# Mutating a minibinder against a PadR-family regulator

The binder covered a largely helical surface of the transcription regulator PadR N-terminal domain-containing protein from Cuniculiplasma. Aromatic and aliphatic side chains formed its center, with charged ones around the rim. All structures and binding effects described here were computed, not measured.

Target sequence: MKGGMLNYWIMRNISEGPLKGADIIKEMSRKSNGRWRPSPGSVYPALSHMEEKGFVKRDNDGRYSITEEGRNEMKKYDDMVKNLIGTENVNDILEETTANLTYIIETFDYSRFDPSKINDMKTKIMVVLEKIKESED

Starting binder, 84 residues: METIDELFDKALNKYIPKFDEDLDKEDLKEAIKLFEKIVEKLKKPRAKRIAKRILNYLKEKLEKGEYPPAGAFGIATIEVIFND

Initially, the binder's fourth helix laid I75, I78, E79 and F82 against target W9, while its third helix gathered I50, R53 and I54 around target I85. At the rim, binder D5 and D84 paired with target R35, and binder R46 and R49 with target E88. Each design was compared with the baseline, the best binder up to that point.

1. F82Y, in the fourth helix, left predicted affinity about the same. Tyrosine kept phenylalanine's contacts with target W9, K31 and S32 but lost W36, suggesting room for a hydroxyl but no reward for it. The starting binder remained the baseline.

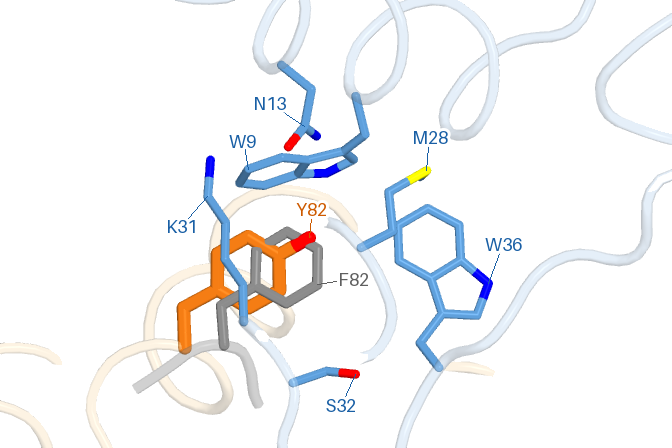
F82Y, with the old side chain gray, the new one orange, and target residues including W9, K31, S32 and W36 blue. Throughout, dashed lines are the polar contacts of just the one model drawn; the text counts only contacts that most of the models share.

2. A72F/F82K weakened predicted binding. In the fourth helix, F72 reached target L84 as well as M80, but K82 traded aromatic packing for a position near the like-charged target R12. The binder also shifted, drawing its F19 away from target G4 and Y77. Repulsion may have contributed, though neither mutation was tested alone.

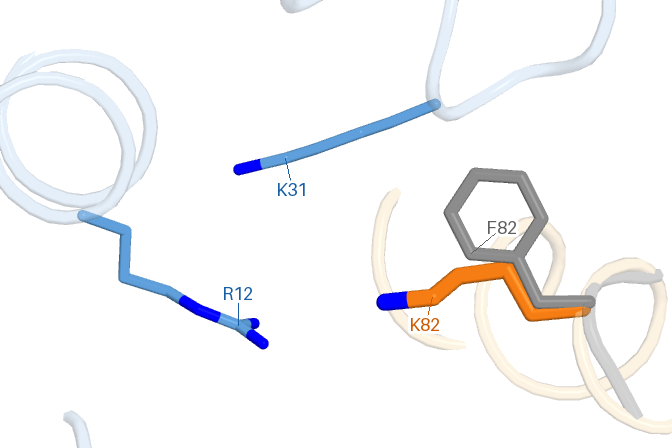
F82K near target R12 and K31, with the old binder laid onto the new pose.

3. R53N, in the third helix, was computed to be neutral. Asparagine still lay against target I85 and added a hydrogen bond to its backbone. Such bonds replace bonds to water, which may explain the lack of a net gain.

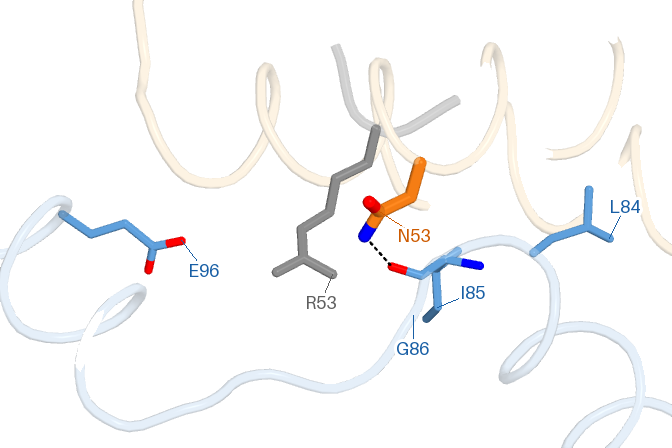
R53N with target L84, I85, G86 and E96.

4. With I81M/F82K, predicted affinity decreased. At the end of the fourth helix, M81 kept target R35 but lost S32, while K82 only grazed target K31. Both designs containing this lysine had now fared poorly, suggesting that it replaced the ring badly, although each carried a second mutation.

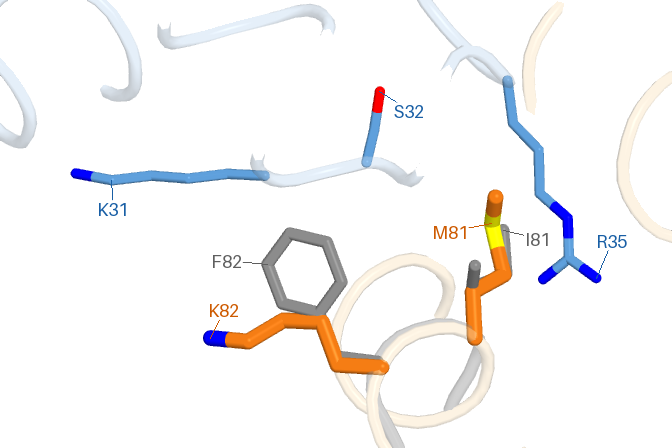
I81M/F82K near target K31, S32 and R35, with the old binder superimposed on the new pose.

5. D20F/F82Q was computed to be strongly unfavorable. Loop residue D20 had lightly brushed target M1 and Y77, and F82 had rested against target W9 and W36. The mutant could not be placed reliably on the target, so there were no new contacts to explain the loss.

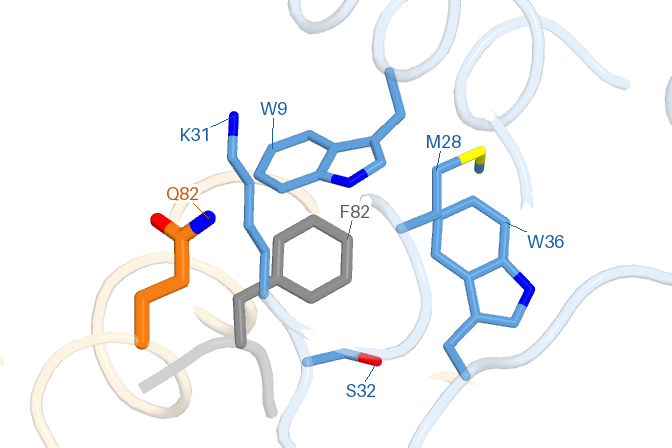
F82Q with target W9, M28, K31, S32 and W36.

6. I50L made no appreciable difference to predicted binding. This third-helix isoleucine had packed against target I85, whereas leucine, which branches farther from the backbone, scarcely reached it. Binder R53 and I54 may have covered that residue well enough.

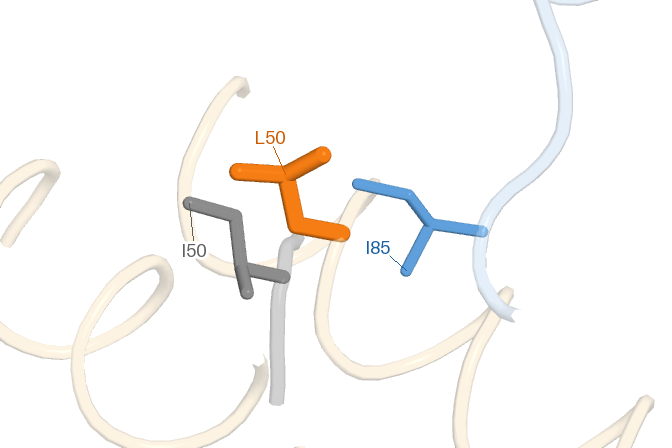
I50L beside target I85.

7. R53Y/F82H left predicted affinity essentially unchanged, so the starting binder was still the baseline. Y53 touched target G86 as well as I85, while H82 only skimmed target R30 and K31. The first helix gained contacts with target R35 and W36, but binder F19 and I75 lost target Y77. Losing the packing at position 82 was apparently tolerable here, perhaps because the gains compensated.

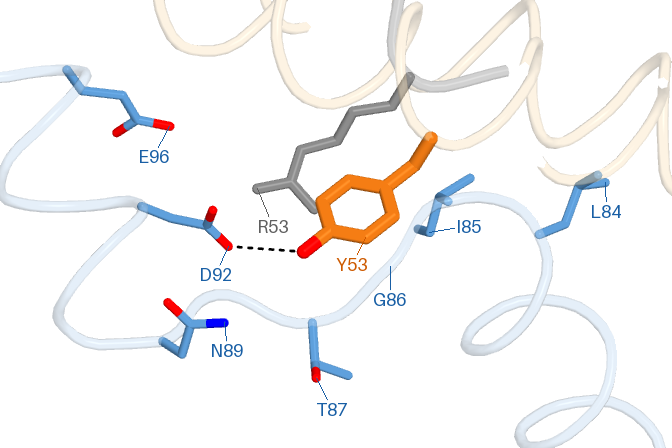
R53Y among target residues including I85, G86, T87 and D92.

8. I78M/D84L increased predicted affinity and became the baseline. In the fourth helix, M78 met the same target residues as isoleucine had: M5, W9 and W36. The binder's terminal residue 84 gave up its salt bridge to target R35 without finding a stable partner, and binder I81 lost target S32. Flexible methionine may have fitted the tryptophans better, but the contacts neither explained the gain nor assigned it to one mutation.

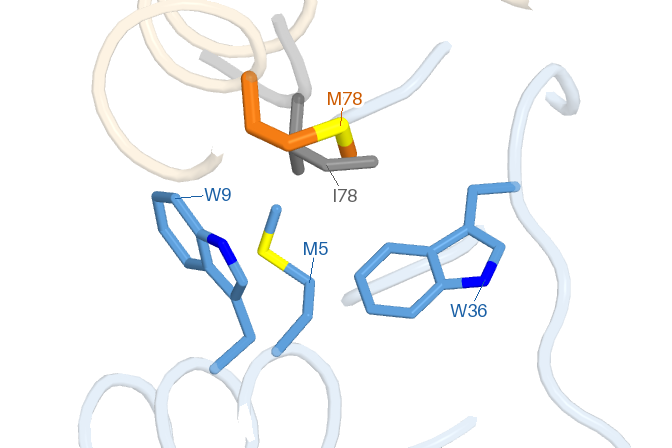
I78M with target M5, W9 and W36.

9. For A72N/E79R, predicted binding was much weaker. Binder A72 had touched target M80, while E79 had formed a salt bridge with target R12 and leaned on I85. No trustworthy arrangement of the mutant complex emerged. Plausibly, arginine repelled target R12, or polar asparagine suited its hydrophobic surroundings poorly.

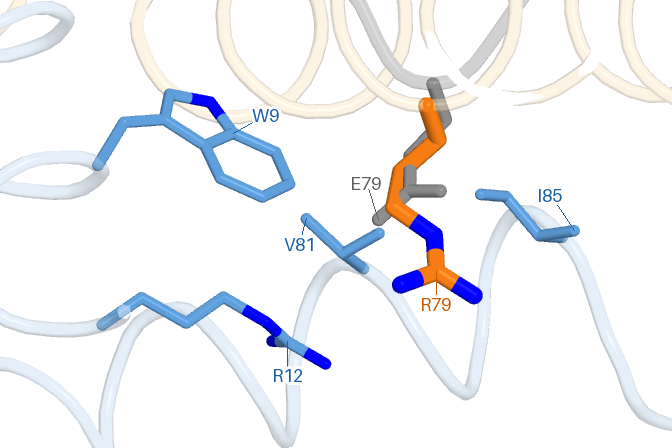
E79R with target W9, R12, V81 and I85.

10. P69H was computed to be favorable and joined I78M/D84L in the baseline. In the loop before the fourth helix, proline had touched only target M80; histidine kept that contact and added target Y77. As a lone mutation it earned the credit, probably because its ring extended the packing to the tyrosine.

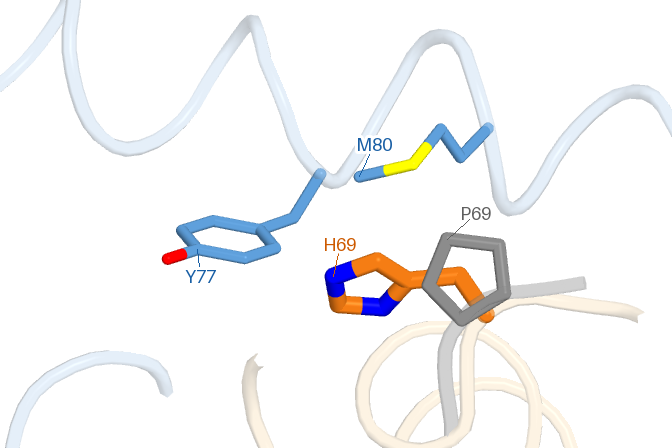
P69H beside target Y77 and M80.

11. F73M/I75F sharply decreased predicted affinity. Both positions lay in the fourth helix. M73 preserved the contact with target L84, and F75 kept target M5, Y8, Y77 and V81 but lost W9. A rigid ring may have fitted this enclosed site less well than isoleucine, although its effect was not isolated.

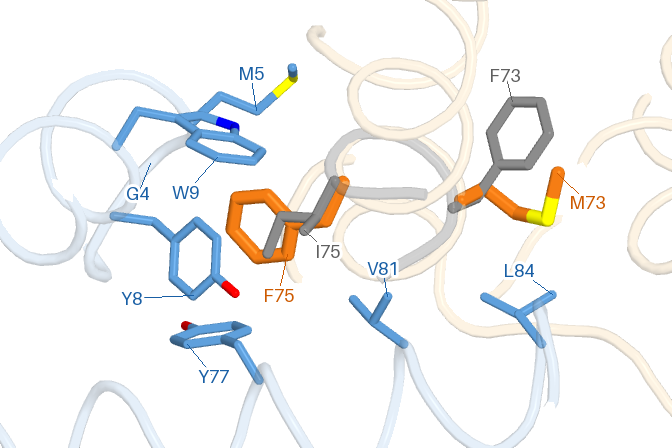
F73M/I75F among target residues including Y8, W9, Y77 and L84.

12. With F73D, predicted binding held about steady, and the baseline was kept. Aspartate hardly reached target L84, on which the ring had rested, and binder I75 lost target M5. Tolerance of so drastic a swap suggested that position 73 mattered little, making I75F the likelier source of the previous loss.

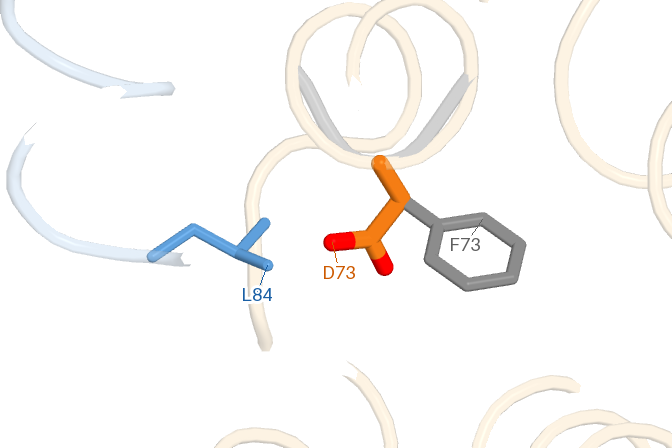
F73D beside target L84.

13. Y57A/A72V was computed to be unfavorable. Removing the third-helix tyrosine replaced its packing on target N83 and L84 with faint contacts. V72 added target V81 and L84 to its M80 contact, but binder I50, I75 and A76 each lost a partner. The missing ring could have been responsible, as could extra bulk at position 72.

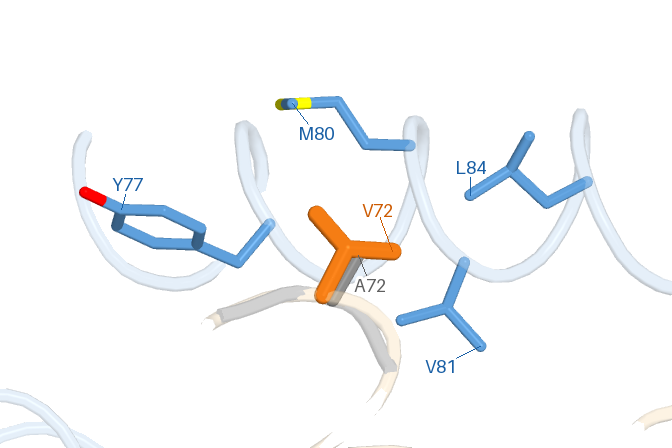
A72V with target Y77, M80, V81 and L84.

14. Y15L/E79L strengthened predicted binding, and both mutations entered the baseline. Position 15, in the first helix, had no lasting target contact before or after. L79 packed against target W9, giving up glutamate's salt bridge to target R12 and its contact with I85, while binder F73 and A76 lost target L84. Hydrophobic packing on the tryptophan may have outweighed an exposed charge pair, though an indirect effect of Y15L remained possible.

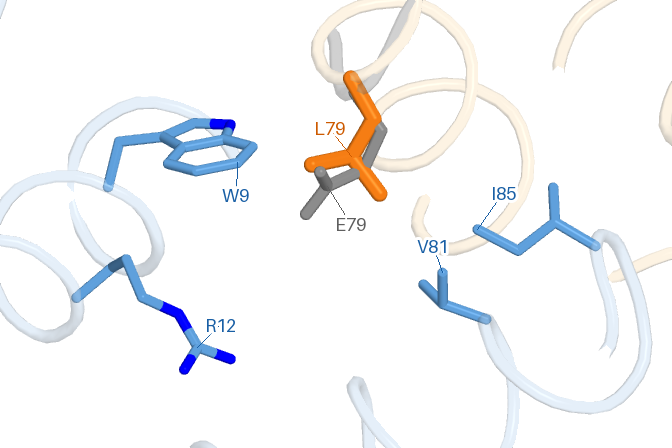
E79L with target W9, R12, V81 and I85.

15. I4L was neutral for predicted affinity and was not kept. Neither side chain at this first-helix position engaged the target consistently, and a new contact between binder F19 and target M1 brought no evident benefit.

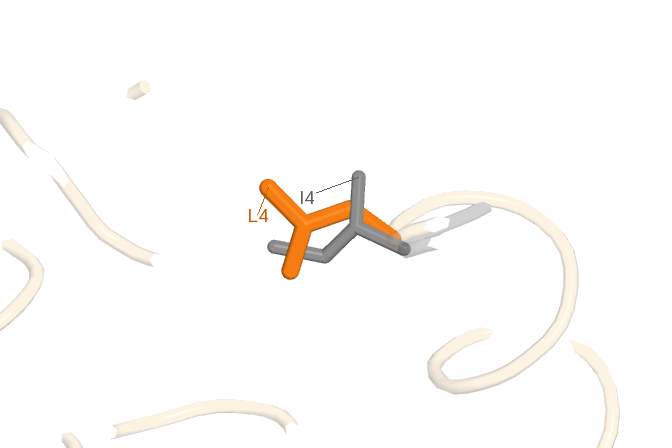
I4L, with no target residue near enough to draw.

16. After K25E, predicted binding was much as before, and the baseline stood. Neither lysine nor glutamate at this second-helix position held a target contact, which probably explains why reversing the charge mattered so little.

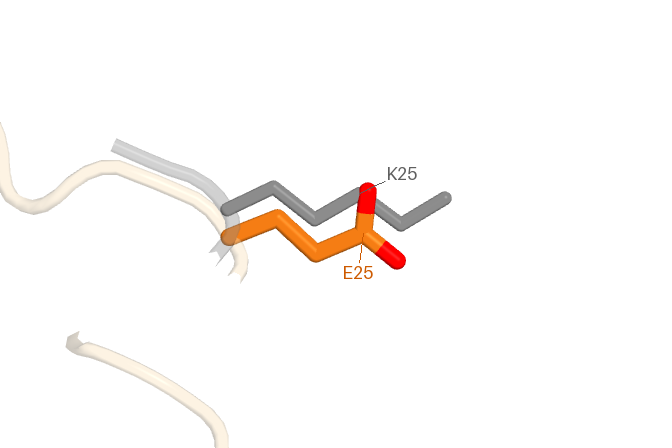
K25E, with no target residue within drawing range.

The best binder was design 14, carrying Y15L/P69H/I78M/E79L/D84L. Its predicted binding was far stronger than the starting binder's, and its interface was modelled with confidence.

Final binder: METIDELFDKALNKLIPKFDEDLDKEDLKEAIKLFEKIVEKLKKPRAKRIAKRILNYLKEKLEKGEYPHAGAFGIATMLVIFNL

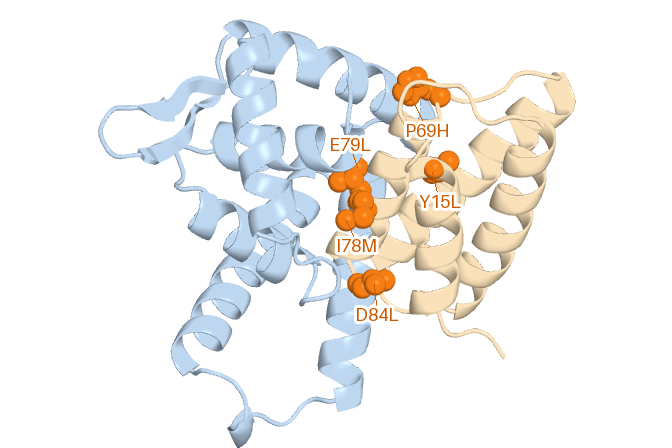
The final complex, with the target pale blue, the binder pale orange and the mutated side chains as orange spheres.

Against this target, the predictions favored a hydrophobic fourth helix around target W9: isoleucine at binder position 75, methionine at 78, leucine at 79, and phenylalanine or tyrosine at 82. The methionine and leucine each arrived with another mutation, so the clearest single gain was binder H69, against target Y77 and M80.

The favored interface also kept binder F19 on target G4, M5 and Y77, binder I50 and I54 on target I85, and binder Y57 on target N83 and L84. Complementary charges lined the rim, with binder D5 facing target R35 and binder R46, R49 and R53 facing the acidic patch of target E88, D92 and E96. Most of those pairs went untested, and position 53 accepted asparagine.

The predictions disfavored designs with lysine or glutamine at binder position 82, arginine at 79, phenylalanine at 75 or 20, alanine at 57, or a side chain larger than alanine at 72. Each appeared only in double mutants, so these are choices to treat warily, with their individual costs unresolved.